An aspartate sits in a loop just past the end of a helix, on a surface crowded with acidic side chains. It belongs to our target, a STAS/SEC14 domain-containing protein from Halobacteria, and the binder facing it is a nanobody of 120 residues.

Target sequence: MSTRTTQTESVDGVPVECTAHDAFRVWDLRAWGGDVETLTAINEAWLDHHDEPGVVGTISVFPTDVIVDGELQSFISEGWNEAGEAAGLQYLAIVGSGLASRAVKQQMTVPDLTVEVFREVEPAVEWLDEQTA

Starting nanobody: QVQLVETGGGLVQAGGSLRLSCAASGNLSSIKIMGWFRQAPGKQRELVAAITRNGNTKYADSVKGRFTISRDNTKGSVYLQMNSLKPEDTAVYYCAAGTFGFSERFVAYWGRGTQVTVSS

Nothing here has been measured: every structure and every binding outcome is a prediction. Residues are numbered sequentially along each chain, without an antibody numbering scheme.

That aspartate is the target's Asp51, and the nanobody's CDR2 loop gathers around it. CDR1 lies against the target's Leu47 and Asp48, while CDR3 spans the helices bearing Glu44 and Glu82. All substitutions are in the nanobody, and each variant is made from and compared with the running best, initially the starting design.

## Variant 1: positions 102 and 103

Do Phe102Leu and Ser103Trp together improve predicted recognition of the target?

Result: No, predicted recognition worsens sharply.

Both CDR3 residues originally hydrogen-bond to the target's Glu82 through their backbones, and Ser103 adds a side-chain bond. Tryptophan replaces that small hydroxyl with a bulky ring, which may not fit. The variant has no reliable pose, however, and we cannot separate the two substitutions.

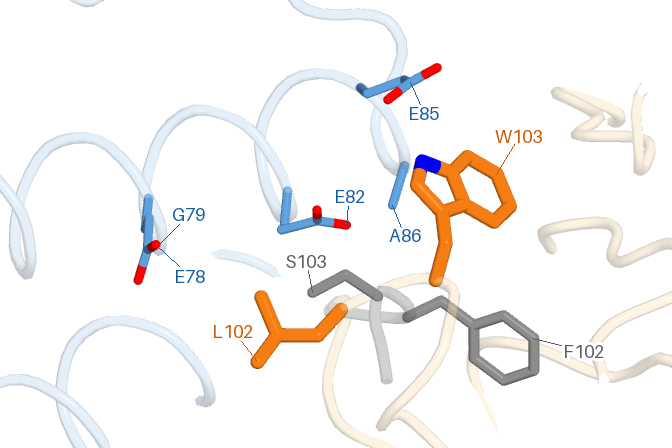
Phe102Leu and Ser103Trp near the target's Glu78, Glu82 and Glu85, with old side chains gray, new ones orange and target residues blue. In every panel, a dashed line is a polar contact in that particular model; the text counts only contacts that most of the models share.

## Variant 2: position 54

Hypothetically, would Asn54Ala make this nanobody worse at binding or better?

Result: Better, by prediction.

In CDR2, Asn54 bonds to the target's Asp51 through both backbone and side chain. Alanine keeps the backbone bond and the packing, so the amide appears dispensable. In CDR3, Phe100 gains a backbone bond to the target's Ala83 and Phe102 settles against Glu85 and Ala86, although Thr99 loses its bond to Glu44. The gain may come from this resettling. Ala54 is carried forward.

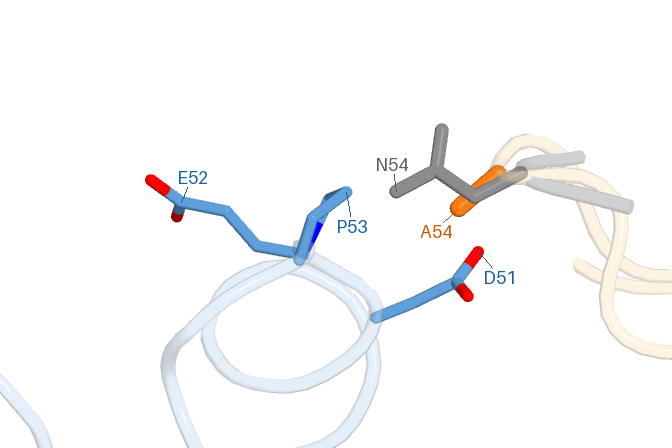
Asn54Ala beside the target's Asp51, Glu52 and Pro53.

## Variant 3: position 100

Is it true that Phe100Pro would leave binding unaffected?

Result: No, predicted binding drops steeply.

The CDR3 residue Phe100 bridges two target helices, touching Thr40, Asn43, Glu44 and Leu47 on one and Gly79 and Ala83 on the other. Proline reaches only Asn43, Glu44 and Leu47, and the backbone bond to Ala83 disappears. The pose shifts, costing contacts at the nanobody's Lys32, Arg53 and Phe106. Losing the ring and constraining the backbone probably both matter.

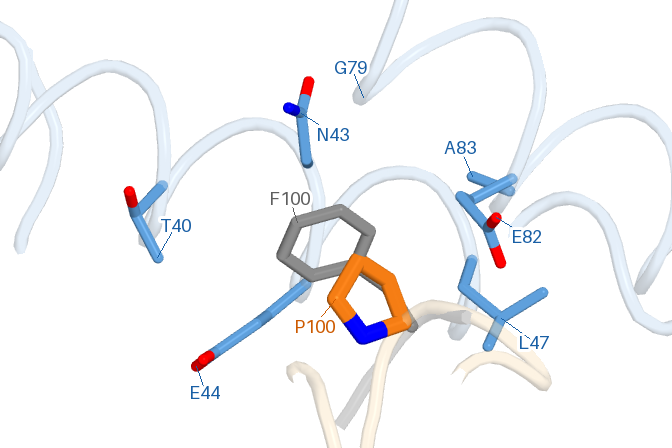
Phe100Pro among the target's Asn43, Glu44, Leu47, Gly79 and Ala83.

## Variant 4: position 56

Is binding impaired by Asn56Arg?

Result: No, it is predicted to be preserved.

Asn56 in CDR2 hydrogen-bonds to the target's Asp51 and the backbone of Ala86. Arginine gives up both bonds and lies against Ala87 and Gly88, apparently an even trade. The running best is unchanged.

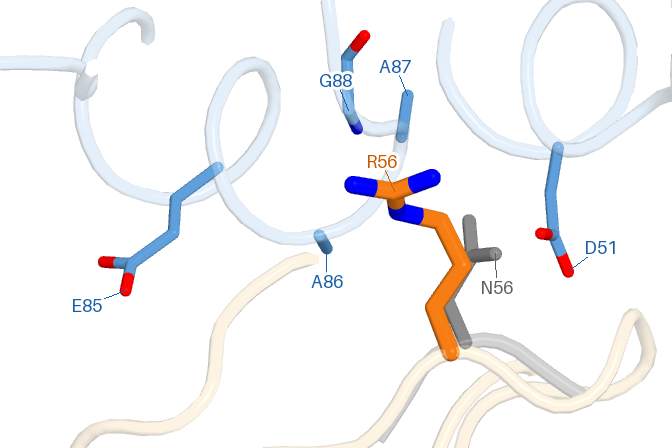
Asn56Arg near the target's Asp51, Ala86, Ala87 and Gly88.

## Variant 5: positions 32 and 56

Does pairing Lys32Arg with Asn56Arg confer improved recognition?

Result: Yes, modelled recognition improves.

In CDR1, Arg32 keeps lysine's salt bridge to the target's Asp48 and its packing on Glu44, Leu47 and Asp48. Its guanidinium group offers more hydrogen-bond donors, and it adds a bond to the Glu44 backbone. Arg56 again trades away asparagine's bonds, but now also bonds to the target's Ala87 backbone. Since Asn56Arg alone is neutral, the gain probably comes from Arg32 or from the combination. Both are carried forward.

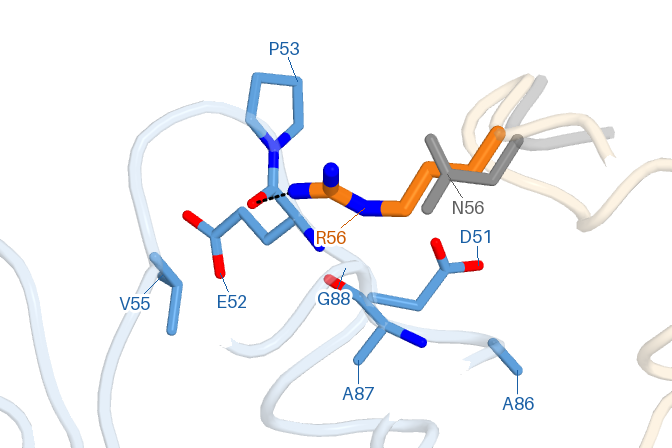
Asn56Arg, one of the two substitutions, near the target's Asp51, Ala87 and Gly88.

## Variant 6: position 53

Would Arg53Ser make the nanobody a worse binder or a better one?

Result: Much worse, according to the prediction.

Arg53 in CDR2 forms a salt bridge with the target's Asp48 and a backbone hydrogen bond to Asp51. Serine makes neither and only grazes Asp51. A short, neutral side chain seems a poor match for this acidic patch.

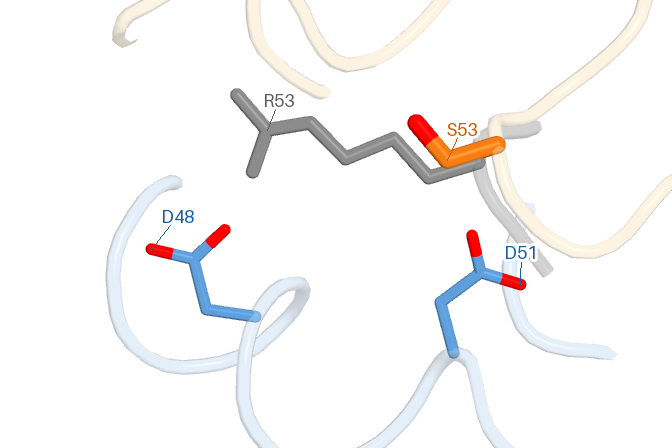
Arg53Ser beside the target's Asp48 and Asp51.

## Variant 7: positions 58 and 102

Would Lys58Val together with Phe102Trp leave binding unaffected?

Result: No, binding is expected to drop.

Val58 still touches the target's Glu85 but cannot form lysine's salt bridge. Trp102 keeps phenylalanine's contacts and adds packing on Glu82. CDR3 also reaches the target's Glu71 and Phe75, while the nanobody's Thr52, Arg53 and Ala54 all lose hydrogen bonds to Asp51. The CDR3 gains apparently cannot make up for a loosened CDR2, though we cannot tell which substitution is responsible.

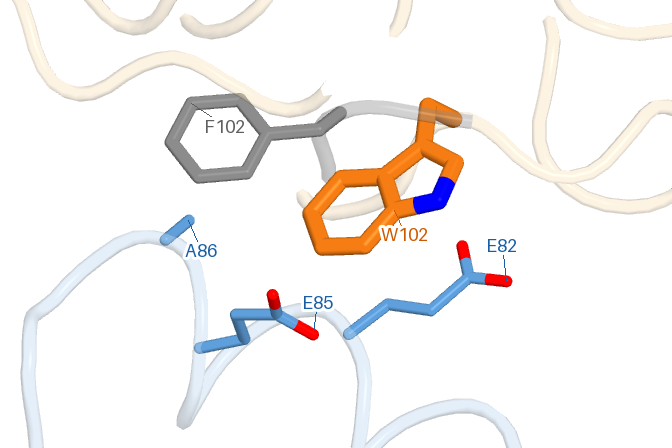
Phe102Trp, one of the two substitutions, against the target's Glu82, Glu85 and Ala86.

## Variant 8: position 100

Does Phe100Ala impair binding?

Result: Yes, predicted binding is impaired.

Alanine makes a backbone bond to the target's Ala83 but loses all the ring's packing across both helices. The nanobody's Ile33 also loses touch with the target's Leu47. Alanine lacks proline's backbone constraint, so this points to the value of the large hydrophobic side chain itself.

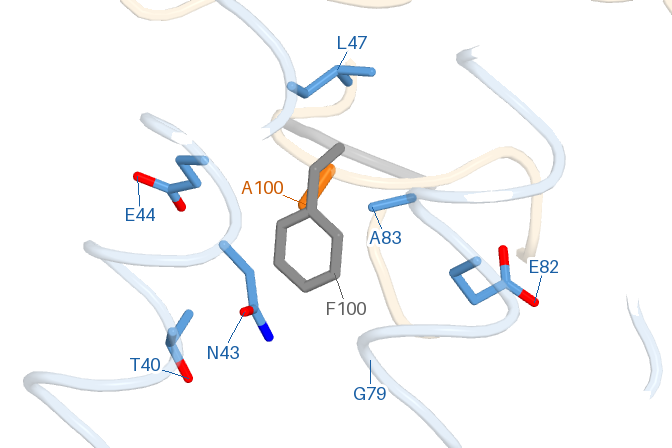
Phe100Ala among the target's Asn43, Glu44, Leu47, Glu82 and Ala83.

## Variant 9: position 53

Does Arg53Lys confer improved recognition of the target?

Result: No; computed recognition is about the same.

Lysine keeps the backbone bond to the target's Asp51 but loses the salt bridge to Asp48, so that particular pairing seems optional. What lysine shares with arginine, and serine lacks, is length and positive charge. The running best retains Arg53.

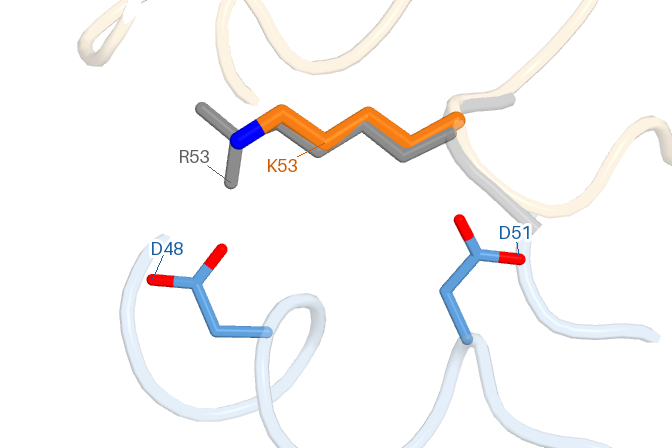
Arg53Lys beside the target's Asp48 and Asp51.

## Variant 10: position 53

And would Arg53His make binding worse or better?

Result: Worse, in the model.

Like lysine, histidine keeps the backbone bond to the target's Asp51 without bridging to Asp48, so these contacts do not explain the difference. The nanobody's Phe100 even regains its bond to the target's Ala83. Histidine is shorter and mostly uncharged at neutral pH, which suggests that a long, positive side chain helps here even without a direct salt bridge.

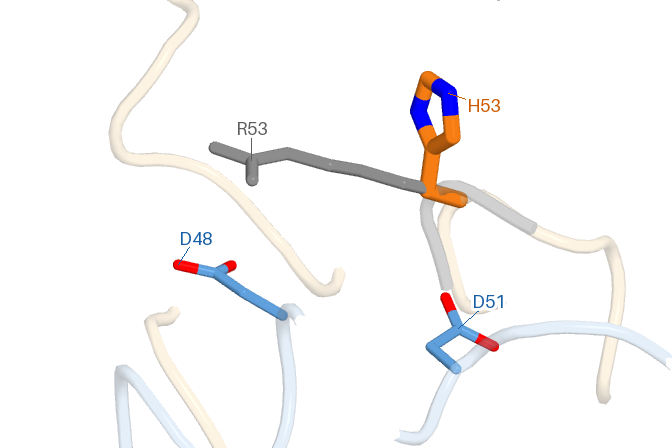
Arg53His beside the target's Asp48 and Asp51.

## Variant 11: position 105

Is it true that Arg105Lys would leave binding unaffected?

Result: No, predicted binding rises.

This CDR3 residue forms a salt bridge with the target's Glu78 both before and after, and lysine actually loses arginine's packing there. Perhaps the slimmer side chain presents its charge more easily, but the contacts do not account for the gain. Lys105 joins the running best.

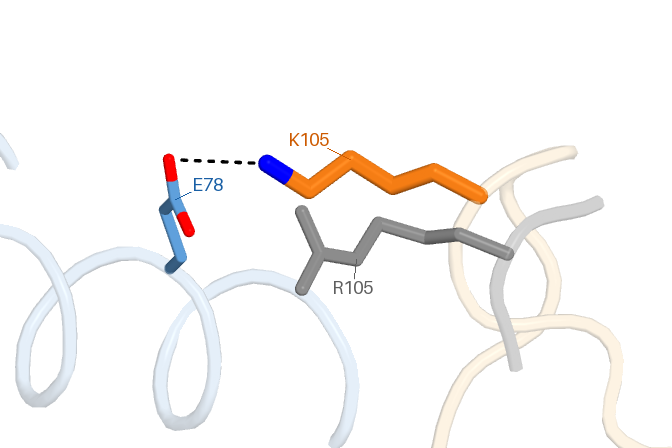
Arg105Lys beside the target's Glu78.

## Variant 12: positions 32 and 101

Is binding impaired by Arg32Tyr combined with Gly101Gln?

Result: Yes, the predicted impairment is severe.

No dependable pose emerges. Tyrosine cannot reproduce Arg32's salt bridge to the target's Asp48. Gly101 only brushes the target's Glu82, but glycine permits backbone shapes that glutamine disfavors, and CDR3 may need one. Either substitution could be the cause.

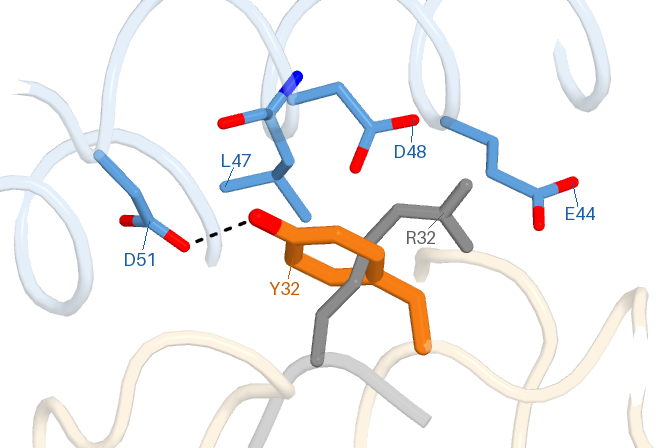
Arg32Tyr, one of the two substitutions, near the target's Glu44, Leu47 and Asp48.

## Variant 13: position 56

Does Arg56Tyr improve recognition of the target?

Result: No, modelled recognition is far worse.

In the current model of the running best, Arg56 forms a salt bridge with the target's Asp51, besides bonding to and packing on Ala87. With tyrosine, the nanobody cannot be placed with confidence. A rigid, neutral ring may fit badly in a space that accepts both asparagine and flexible arginine.

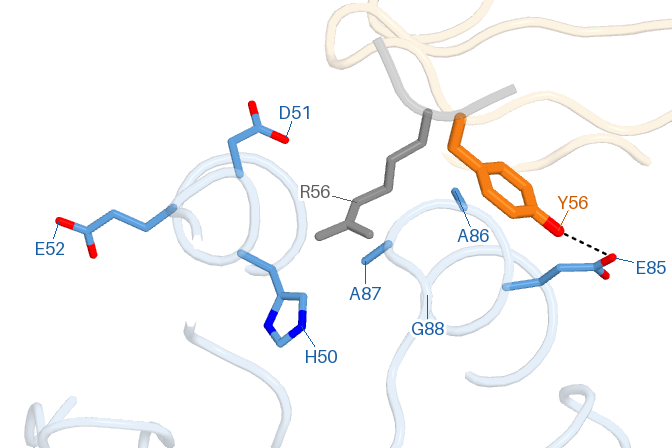
Arg56Tyr near the target's Asp51, Ala86 and Ala87.

## Variant 14: positions 32 and 100

Hypothetically, would Arg32Lys with Phe100Ala make binding worse or better?

Result: Far worse, by prediction.

Lys32 still packs on the target's Leu47 and Asp48 but loses the salt bridge and the Glu44 backbone bond. Ala100 barely reaches the helices that phenylalanine covers. The drop exceeds that of Phe100Ala alone, which fits a contribution from Arg32, although the running best has changed between the two comparisons.

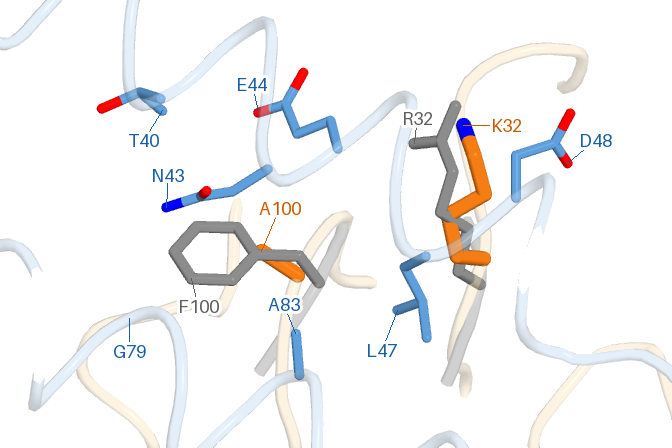
Arg32Lys and Phe100Ala near the target's Glu44, Leu47, Asp48 and Ala83.

## Variant 15: position 56

Would the reversion Arg56Asn leave binding unaffected?

Result: No, computed binding drops.

Asparagine hydrogen-bonds to the target's Asp51 and the backbones of Ala86 and Ala87, but the salt bridge and the packing on Ala87 are gone. The nanobody's Ile33 and Phe100 also lose some packing. Recall that arginine is neutral in variant 4, where it does not bridge to Asp51. Its value seems to depend on the surrounding design letting it reach that charge.

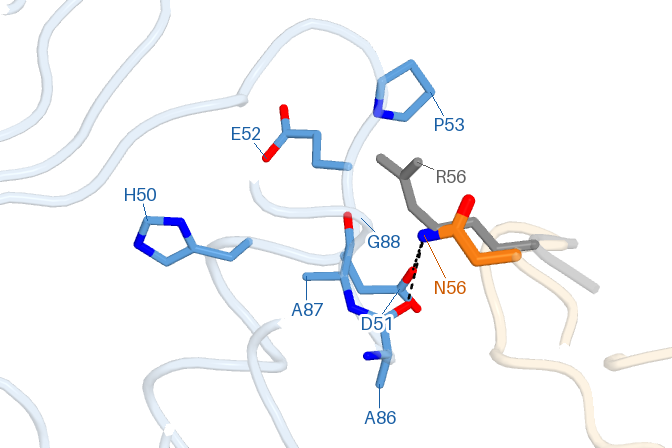
Arg56Asn near the target's Asp51, Ala86 and Ala87.

## Variant 16: position 52

Is binding impaired by Thr52Asn?

Result: Yes, it is predicted to be badly impaired.

Thr52 in CDR2 hydrogen-bonds to the target's Asp51 and packs on Asp51 and Ala86. Asparagine keeps the bond and adds one to the Ala86 backbone, but loses the packing. Meanwhile, the neighboring Arg53 and Ala54 lose their backbone bonds to Asp51. Compact, branched threonine probably holds the loop at the spacing those bonds require.

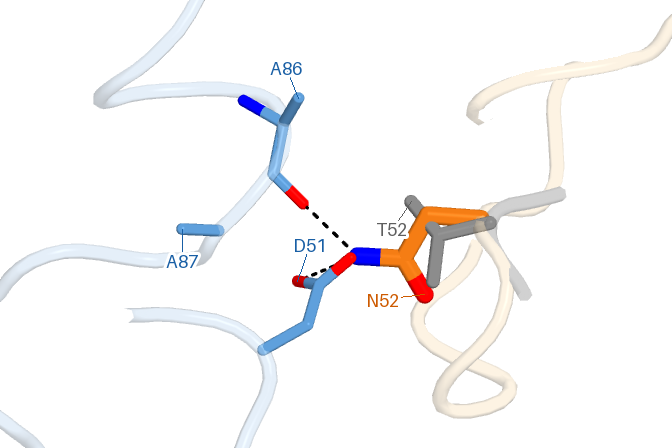
Thr52Asn beside the target's Asp51, Ala86 and Ala87.

## Variant 17: position 102

Does Phe102Val confer improved recognition?

Result: No, predicted recognition worsens.

Both residues make the same backbone hydrogen bond to the target's Glu82, so the contacts leave the loss unexplained. Valine's branching close to the backbone may suit the CDR3 loop less well.

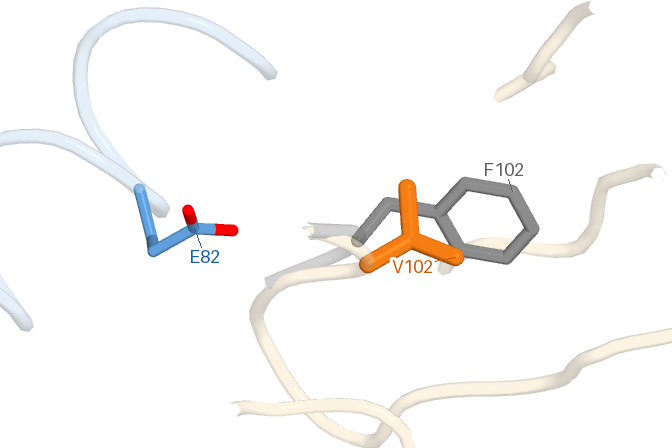
Phe102Val beside the target's Glu82.

## What this target wants

The best design overall comes from variant 11 and carries Lys32Arg, Asn54Ala, Asn56Arg and Arg105Lys. It is predicted to bind far better than the starting nanobody, with a confidently modelled interface.

Final nanobody: QVQLVETGGGLVQAGGSLRLSCAASGNLSSIRIMGWFRQAPGKQRELVAAITRAGRTKYADSVKGRFTISRDNTKGSVYLQMNSLKPEDTAVYYCAAGTFGFSEKFVAYWGRGTQVTVSS

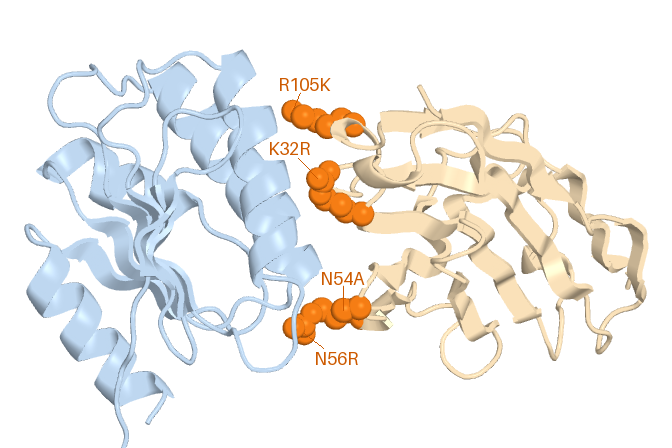
The final complex, with the target pale blue, the nanobody pale orange and the side chains that differ from the start as orange spheres.

The predictions favor a CDR2 that surrounds the target's Asp51, with compact threonine at 52, backbone hydrogen bonds from 53 and 54, alanine at 54 and arginine at 56. They also favor positive charge across this acidic face: arginine or lysine at 53, arginine at 32 facing the target's Asp48, and lysine at 105 facing Glu78. The nanobody's Lys58 pairs with Glu85, though its contribution is never tested alone.

In CDR3, they favor a large hydrophobic side chain, phenylalanine, spanning the two helices at 100, and phenylalanine over valine at 102. The nanobody's Phe102 and Ser103 hold the target's Glu82 through hydrogen bonds.

The changes to avoid, on these predictions, are shrinking position 100, removing the long positive side chain at 53, and placing tyrosine at 56 or asparagine at 52. Be especially wary of a new contact that comes at the cost of the backbone bonds to the target's Asp51.